The target was 5-hydroxyisourate hydrolase, an enzyme of uric acid breakdown. Its binding site combined beta strands with neighbouring loops and both ends of the chain, and the binder was a 121-residue nanobody. Every structure and outcome here was predicted by computer, and none was tested in the lab.

The target sequence: MNDLRSPITTHVLDTALGCPAAGVPVTLYSVSGVDLDAGEPTWELLGKGTTNADGRVTDLIKPGSLSAGVHRIRFDTAVYFEQVETPEFFYPWAEIVFLVSETSAHYHVPLLLNPFGYSTYRGS

The starting nanobody: EVQLVESGGRLVRTGGSLRLSCAASGDVDSIVFMGWFRQAPGKEREVVAEIFAINGRAWHADFVKGRFTISRDNAKNTVYLQMNSLKPEDTAVYYCAAVTLTPFNIPSEHWGQGTQVTVSS

A model of the two together, with the target as the first chain:
Amino acid sequence: MNDLRSPITTHVLDTALGCPAAGVPVTLYSVSGVDLDAGEPTWELLGKGTTNADGRVTDLIKPGSLSAGVHRIRFDTAVYFEQVETPEFFYPWAEIVFLVSETSAHYHVPLLLNPFGYSTYRGS
Amino acid sequence: EVQLVESGGRLVRTGGSLRLSCAASGDVDSIVFMGWFRQAPGKEREVVAEIFAINGRAWHADFVKGRFTISRDNAKNTVYLQMNSLKPEDTAVYYCAAVTLTPFNIPSEHWGQGTQVTVSS
Repeated sequence: MNDLRSPITTHVLDTALGCPAAGVPVTLYSVSGVDLDAGEPTWELLGKGTTNADGRVTDLIKPGSLSAGVHRIRFDTAVYFEQVETPEFFYPWAEIVFLVSETSAHYHVPLLLNPFGYSTYRGS
Repeated sequence: EVQLVESGGRLVRTGGSLRLSCAASGDVDSIVFMGWFRQAPGKEREVVAEIFAINGRAWHADFVKGRFTISRDNAKNTVYLQMNSLKPEDTAVYYCAAVTLTPFNIPSEHWGQGTQVTVSS
């Protein structure tokens, strides 16, 4: 038995200021609806967190609670930009939809963030 | 495209000191930050310390504050981890890692092969 972190983790980096983005609210969802042709998917809230001083959330969901399927992670980027007094920014929030296919795997979904652009990738 | 080579891991006694080095080569201008991670037997890999390329800003995990210090020599593209007051619990493989962001805004992660640190009682 391992002392495991959340099976979904993130790391938000401010690439304009060159620092971790602390204080970013992060919310994780999974799809709960089965018929996507009729309209928007329905989403189940799985967990919430706020990035720490290193820009990470490590307790988003409990170890062993990962289900397969479509997930969405939301970053409330305007909260962050206003906190650090960015004079102008493009993103009130950012959402990234991704697939979980192996419930025993780890999924690291970082956000490299600046006021007018961002990048994401599957990390380690 | 970015290569990381760790060095300096060895056997030391409890209370001893050790400095790890991580030399970066290749497309080093694309590095956003670098860090040290460690993995002890039977445990998950954990972040130890990180440093940002643009401004040298550093962060250290609570479990090493006051004992370990990350630093960077920009001229050598080398990141160090100074480890003082070593404990048996610090025994692990230590990995250097970097996150890069190219001019095309393409991120990637790069990892060294690791260096073993063993702290004996």

Numbering runs sequentially along each chain, without an antibody scheme. The target's strands supplied H11, L13, G18 to P20, R56, L112 and S119, while its loops added R5, D54 and the tail around Y121. The nanobody met them mostly with its three binding loops, CDR1 to CDR3. Each mutant was built on the current lead and compared with it, beginning with the starting design.

The first mutant, E50->L + R57->L, put leucines at two charged CDR2 positions. E50 had formed a salt bridge with target R56 while lying near the like-charged D54, and R57 had rested against target C19. In the prediction, the pair seemed to hurt binding badly. The nanobody could no longer be placed reliably on the target. Losing the salt bridge was a plausible cause, but the two replacements could not be judged separately.

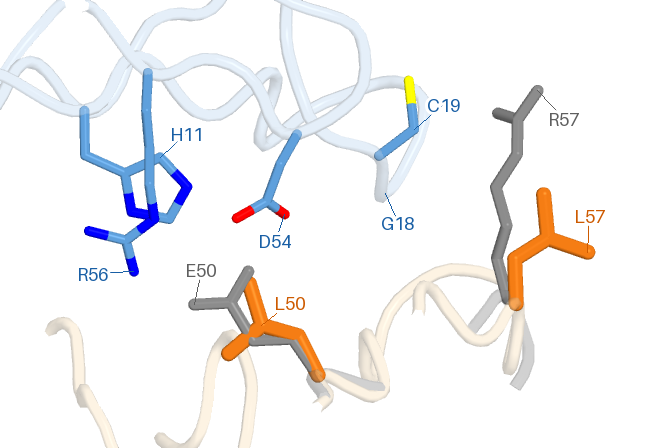
E50->L + R57->L laid onto the earlier design's pose, with old side chains gray, new ones orange, and target residues including C19, D54 and R56 blue. Here and below, any dashes link polar atoms that lie close in one sampled model; the description keeps to bonds found in a majority of the models.

V99->A shortened a CDR3 residue that leaned on target L112. In this mutant, the predicted bond with the target was far weaker than in the current lead. No dependable arrangement of the complex emerged. Alanine lacks valine's two methyl branches, so it probably left a gap in a hydrophobic contact.

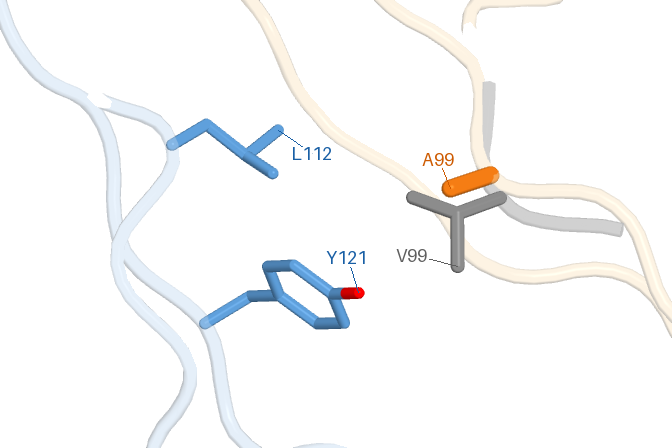
V99->A with target L112 and Y121.

F33->S exchanged a CDR1 aromatic ring, which lay against target H11 and L13, for a small polar side chain. The way I saw it, this was a predicted gain for binding, and it became the current lead. Serine only grazed L13, but binder F37 now reached target R56, and binder V99 reached L13. Removing the ring may have let the surrounding surface settle closer.

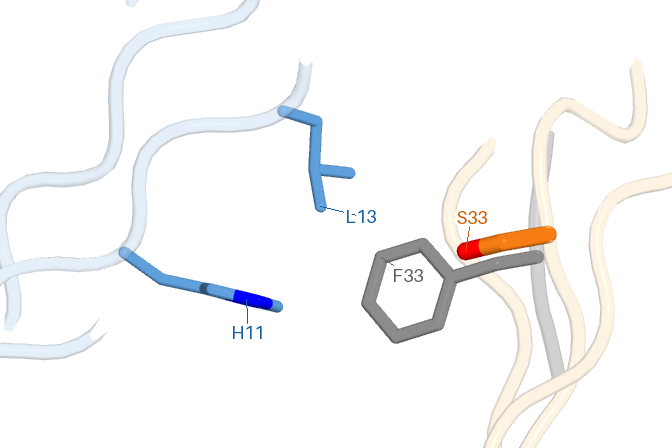
F33->S with target H11 and L13.

L101->I moved the branch point of a CDR3 side chain that touched target L112. As modelled, it seemed to hurt binding, and leucine stayed. Isoleucine still touched L112, so the contacts did not explain the drop. Branching nearer the backbone may have suited the loop less well.

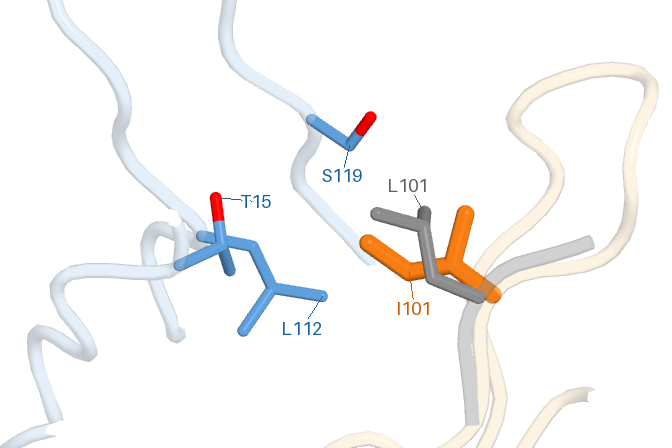
L101->I with target T15, L112 and S119.

F52->W + P107->R changed two loops. In CDR2, F52 had covered target L13, G18, C19 and P20; in CDR3, P107 had sat against target S119 and Y121. This mutant's computed hold on the target was much weaker than the current lead's. Its position was too uncertain to read contacts from. The larger ring might have crowded its patch, or the long, charged arginine might have fitted poorly, and the result could not distinguish them.

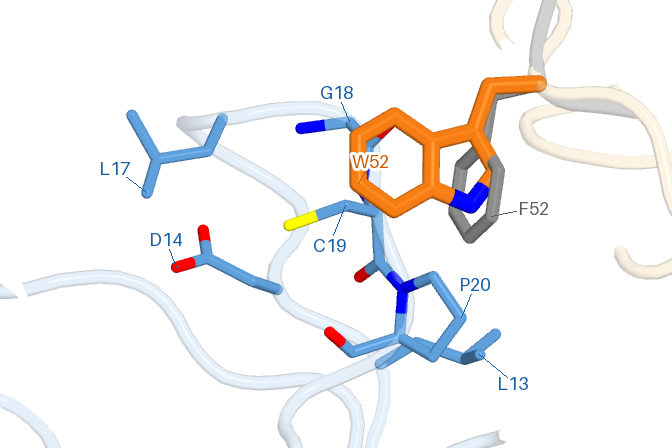
F52->W laid onto the earlier design's pose, near target L13, G18, C19 and P20.

E50->R reversed a charge in CDR2. In the current lead, E50 lay near target D54, with no salt bridge to R56 evident. I read the prediction as a large loss for binding. No trustworthy pose remained. A positive charge near D54 looked attractive on paper, but target R56 was also in the neighbourhood, and arginine may have met both repulsion and crowding there.

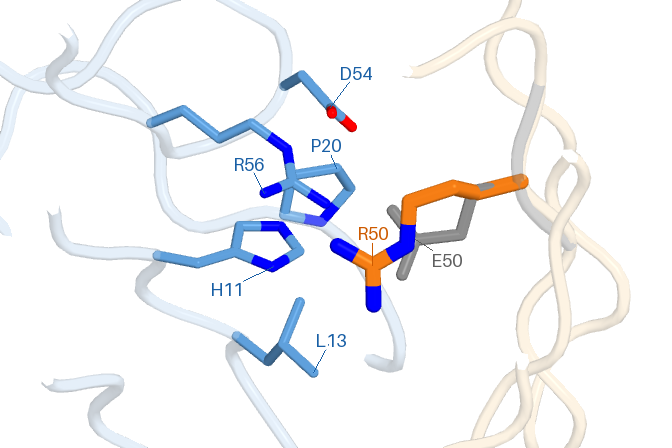
E50->R laid onto the earlier design's pose, near target H11, D54 and R56.

E50->M + E109->Y replaced two glutamates. E50 had been close to target D54, while E109 in CDR3 had nestled against target Y121 and G123 and hydrogen-bonded to Y121 and S124. The combination seemed to hurt predicted binding severely. The complex had no reliable geometry. Tyrosine was unlikely to reproduce a carboxylate's hydrogen bonds to the tail, though the methionine could also have been responsible.

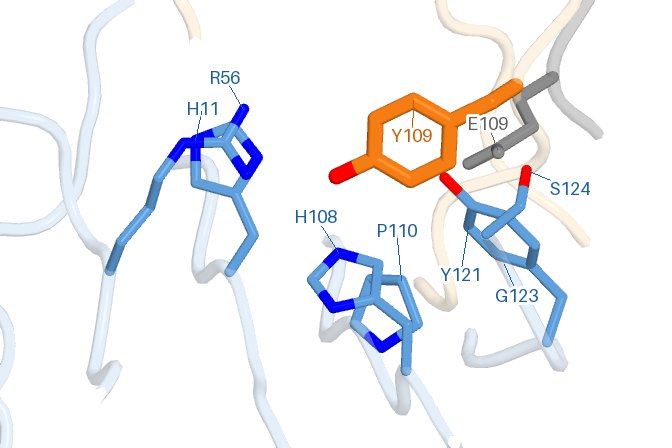
E109->Y laid onto the earlier design's pose, near target H108, Y121, G123 and S124.

S33->L + N105->Q enlarged two side chains. S33 in CDR1 had only brushed target L13, and N105 in CDR3 had hydrogen-bonded to target S119 through both backbone and side chain. The modelled bond with the target was stronger than in the current lead, so both replacements were carried forward. L33 made proper contact with L13, while binder V99 lost its contact there, and Q105 kept only the backbone bond to S119. Leucine meeting leucine was an appealing explanation, but neither replacement was tested alone.

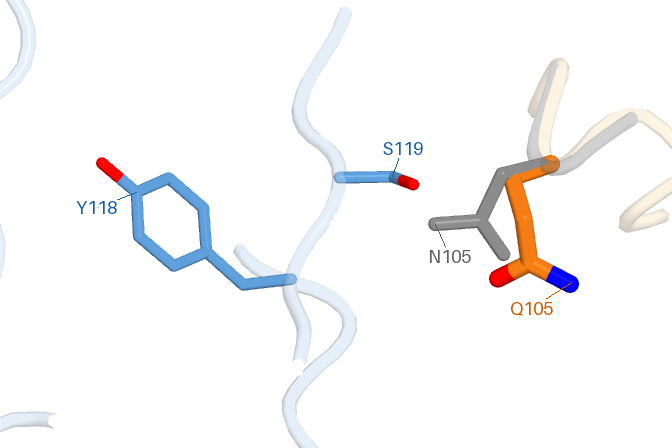
N105->Q with target Y118 and S119.

E50->Y put an aromatic ring in place of the CDR2 glutamate, which in this lead again formed a salt bridge with target R56, close to D54. To my eye, this was a major loss for predicted binding. The nanobody found no convincing placement. A bulky, neutral ring was presumably a poor substitute for a negative charge facing arginine.

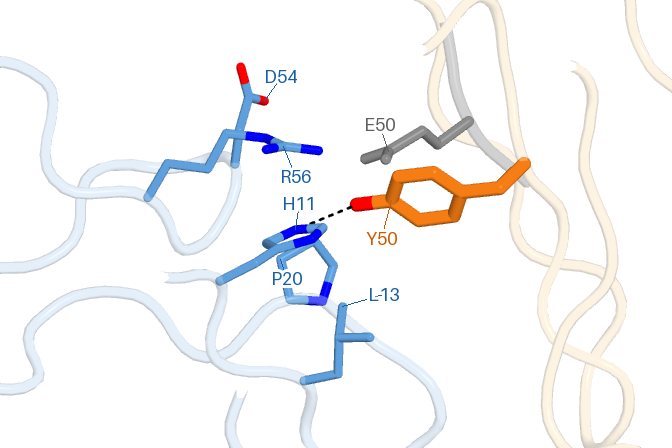
E50->Y with target H11, L13, D54 and R56.

W59->Y swapped one CDR2 aromatic for a smaller one, where tryptophan had lain against target D54. By the computation, it seemed to hurt binding greatly. Tyrosine touched target P20 instead, binder R57 lost its contact with target C19, and binder E50 was no longer near D54. The broad tryptophan ring may have held this loop in position, which apparently mattered more than separating the like charges.

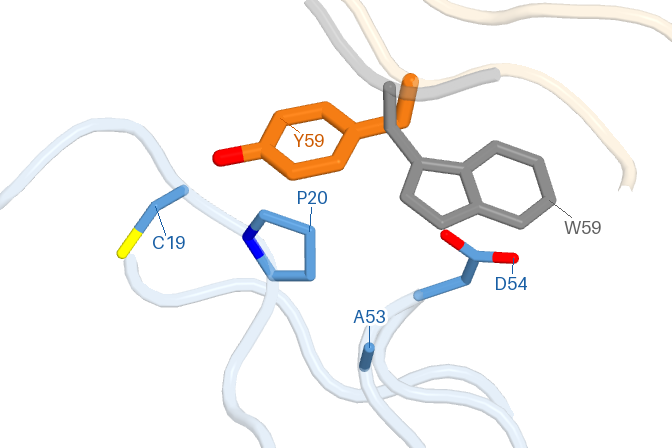
W59->Y with target C19, P20, A53 and D54.

P107->A removed the CDR3 proline ring that touched target S119 and Y121. This mutant was predicted to hold the target more strongly than the current lead, and it took over that role. Alanine kept only the Y121 contact, so the contacts alone did not account for the improvement. Perhaps releasing proline's backbone constraint let the loop sit more comfortably.

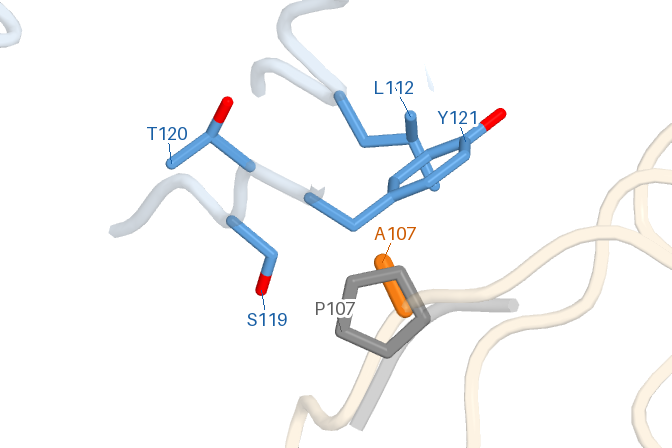
P107->A with target L112, S119, T120 and Y121.

I106->V trimmed a CDR3 residue that had no consistent contact with the target. As I saw it, this was a non-event for predicted binding, and the lead kept isoleucine. Valine also stayed clear of the target, which probably explained the tolerance. A contact appeared between binder K43 and target N2, without evident benefit.

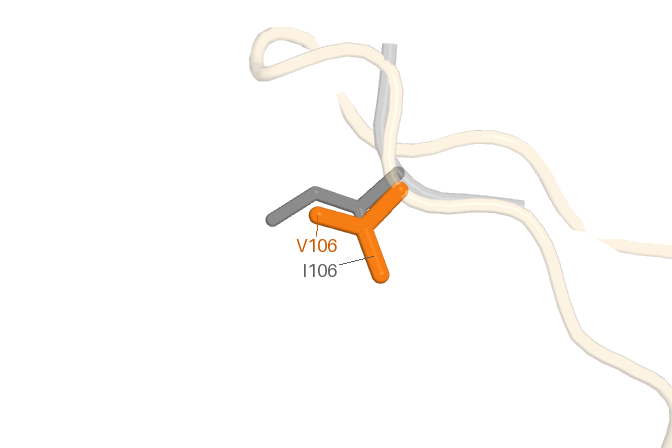
I106->V, with no target residue close enough to draw.

E50->R + L101->Y combined the CDR2 charge reversal with a larger CDR3 side chain. E50 had paired with target R56 near D54, and L101 had rested on target L112. Together they seemed to do great harm to modelled binding. No pose was firm enough to interpret. E50->R had already fared badly alone in an earlier lead, so this said little about tyrosine at 101.

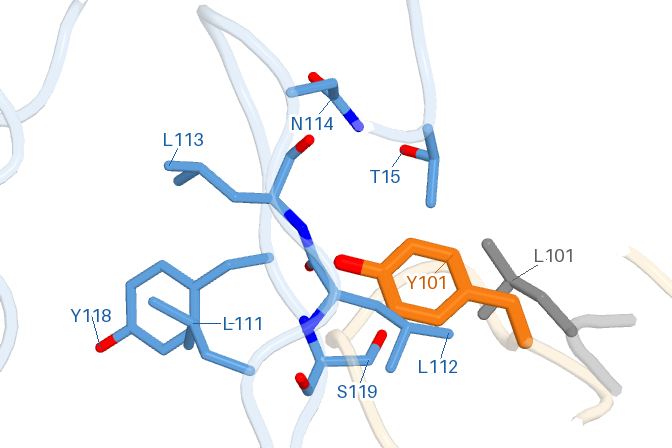
L101->Y laid onto the earlier design's pose, near target T15, L112, N114 and S119.

A53->P introduced a rigid residue into the binder's CDR2, where alanine had made no lasting contact with the target. The expected bond was about as strong as in the current lead, and the replacement was not kept. Proline did not engage the target either, and the loop apparently accommodated its ring.

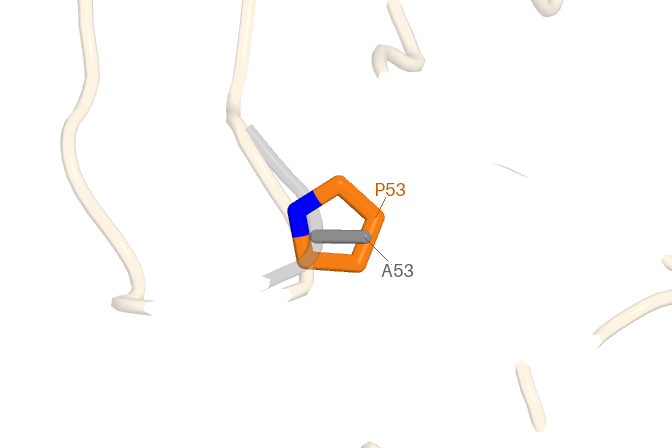
Binder A53->P, with no target residue near enough to show.

L33->Y + S108->G altered the CDR1 leucine that touched target L13 and a CDR3 serine that skimmed target Y121. I took the prediction as a loss for binding. Y33 lay against target H11 and L13 and hydrogen-bonded to H11, G108 still skimmed Y121, and binder V99 gained a contact with Y121. The added contacts thus brought no net advantage. Aromatic bulk at 33 or glycine's extra flexibility could have outweighed them.

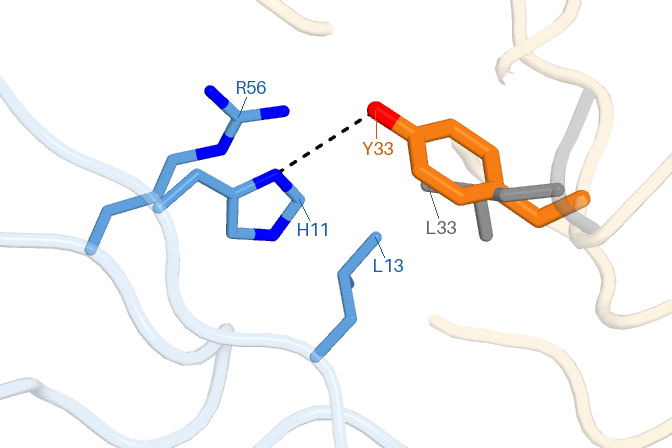
L33->Y with target H11, L13 and R56.

V99->W greatly enlarged the CDR3 valine, which in the current lead touched both L13 and L112 on the target. It seemed to hurt computed binding sharply. Tryptophan gave up those contacts for a hydrogen bond to target Y121. Binder A107 picked up L112, while framework residue V47 lost target R56. The ring was probably too large for the valine's space and shifted the interface around it.

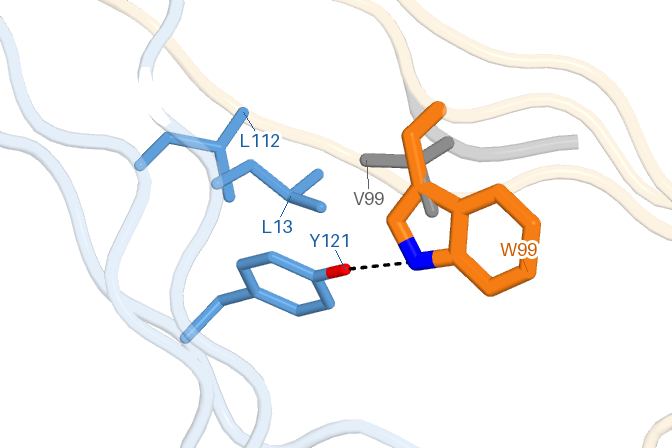
V99->W with target L13, L112 and Y121.

F52->T put a small polar residue in place of the CDR2 ring spanning target L13, G18, C19 and P20. Here the predicted bond with the target was far weaker than in the current lead. Threonine touched only G18 and hydrogen-bonded to its backbone. That bond apparently could not repay the loss of broad hydrophobic cover.

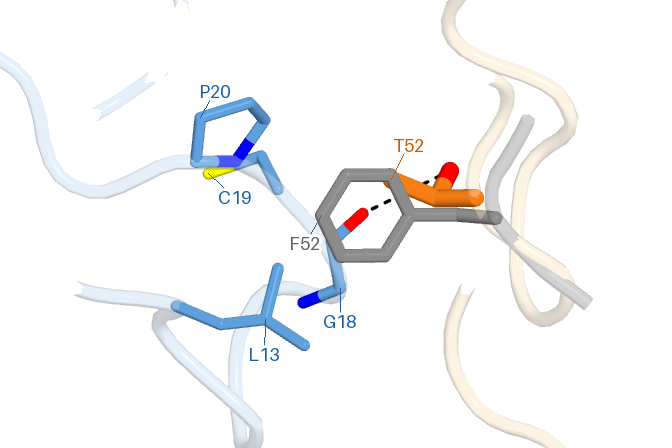
F52->T with target L13, G18, C19 and P20.

L33->F returned phenylalanine to CDR1, where leucine had been resting against target L13. The way I saw it, this was a large predicted loss for binding. The ring touched both H11 and L13, as it had at the start. With no second replacement involved, this supported the idea that an aromatic ring beside target H11 was too bulky for a good fit.

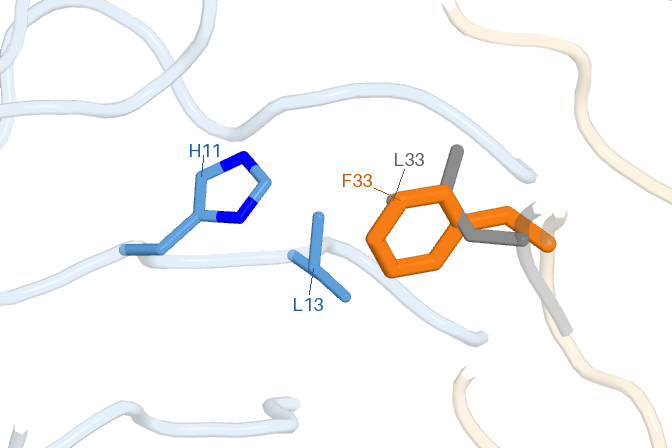
L33->F with target H11 and L13.

The best design overall was the lead established by P107->A. It differed from the start by F33->L + N105->Q + P107->A, ranked far above it in predicted binding, and had a confidently modelled interface.

Its sequence: EVQLVESGGRLVRTGGSLRLSCAASGDVDSIVLMGWFRQAPGKEREVVAEIFAINGRAWHADFVKGRFTISRDNAKNTVYLQMNSLKPEDTAVYYCAAVTLTPFQIASEHWGQGTQVTVSS

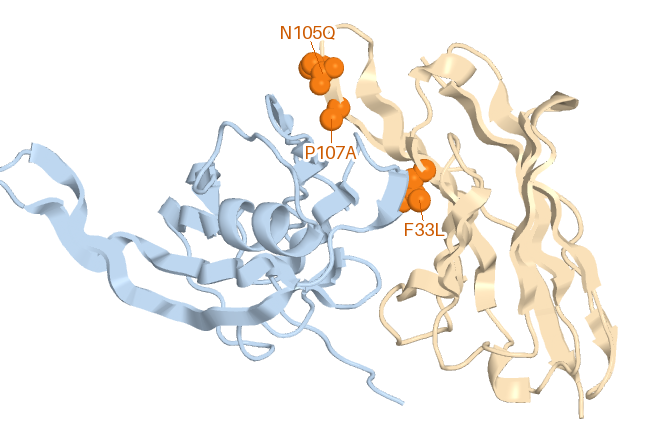
The whole final complex, with the target pale blue, the binder pale orange, and the side chains that differ from the start as orange spheres.

Taken together, the predictions favored closely sized hydrophobic side chains over target L13 and L112. On the binder, that meant phenylalanine at 52, leucine at 101, and valine at 99, where both shrinking and enlarging were costly. Position 33 did better without an aromatic ring: serine and leucine each beat phenylalanine. Alanine was preferred to proline at 107, beside target Y121, and tryptophan to tyrosine at 59, against target D54.

Around that core, the favored design kept binder E50 facing target R56 despite the nearby D54, and every mutant that replaced it fared far worse. Binder E109 hydrogen-bonded to the target's tail, and the backbone of Q105 to target S119, though neither position was varied alone. Framework residues K43 and E44 formed salt bridges with target D3 and R5, and binder N55 bonded to the target backbone at L17 and G18, but their importance went untested. Binder positions 53 and 106 tolerated the replacements tried. Above all, the predictions argued against removing the negative charge at 50, putting aromatic bulk at 33 or 99, and trading well-fitted hydrophobic contact for a new hydrogen bond.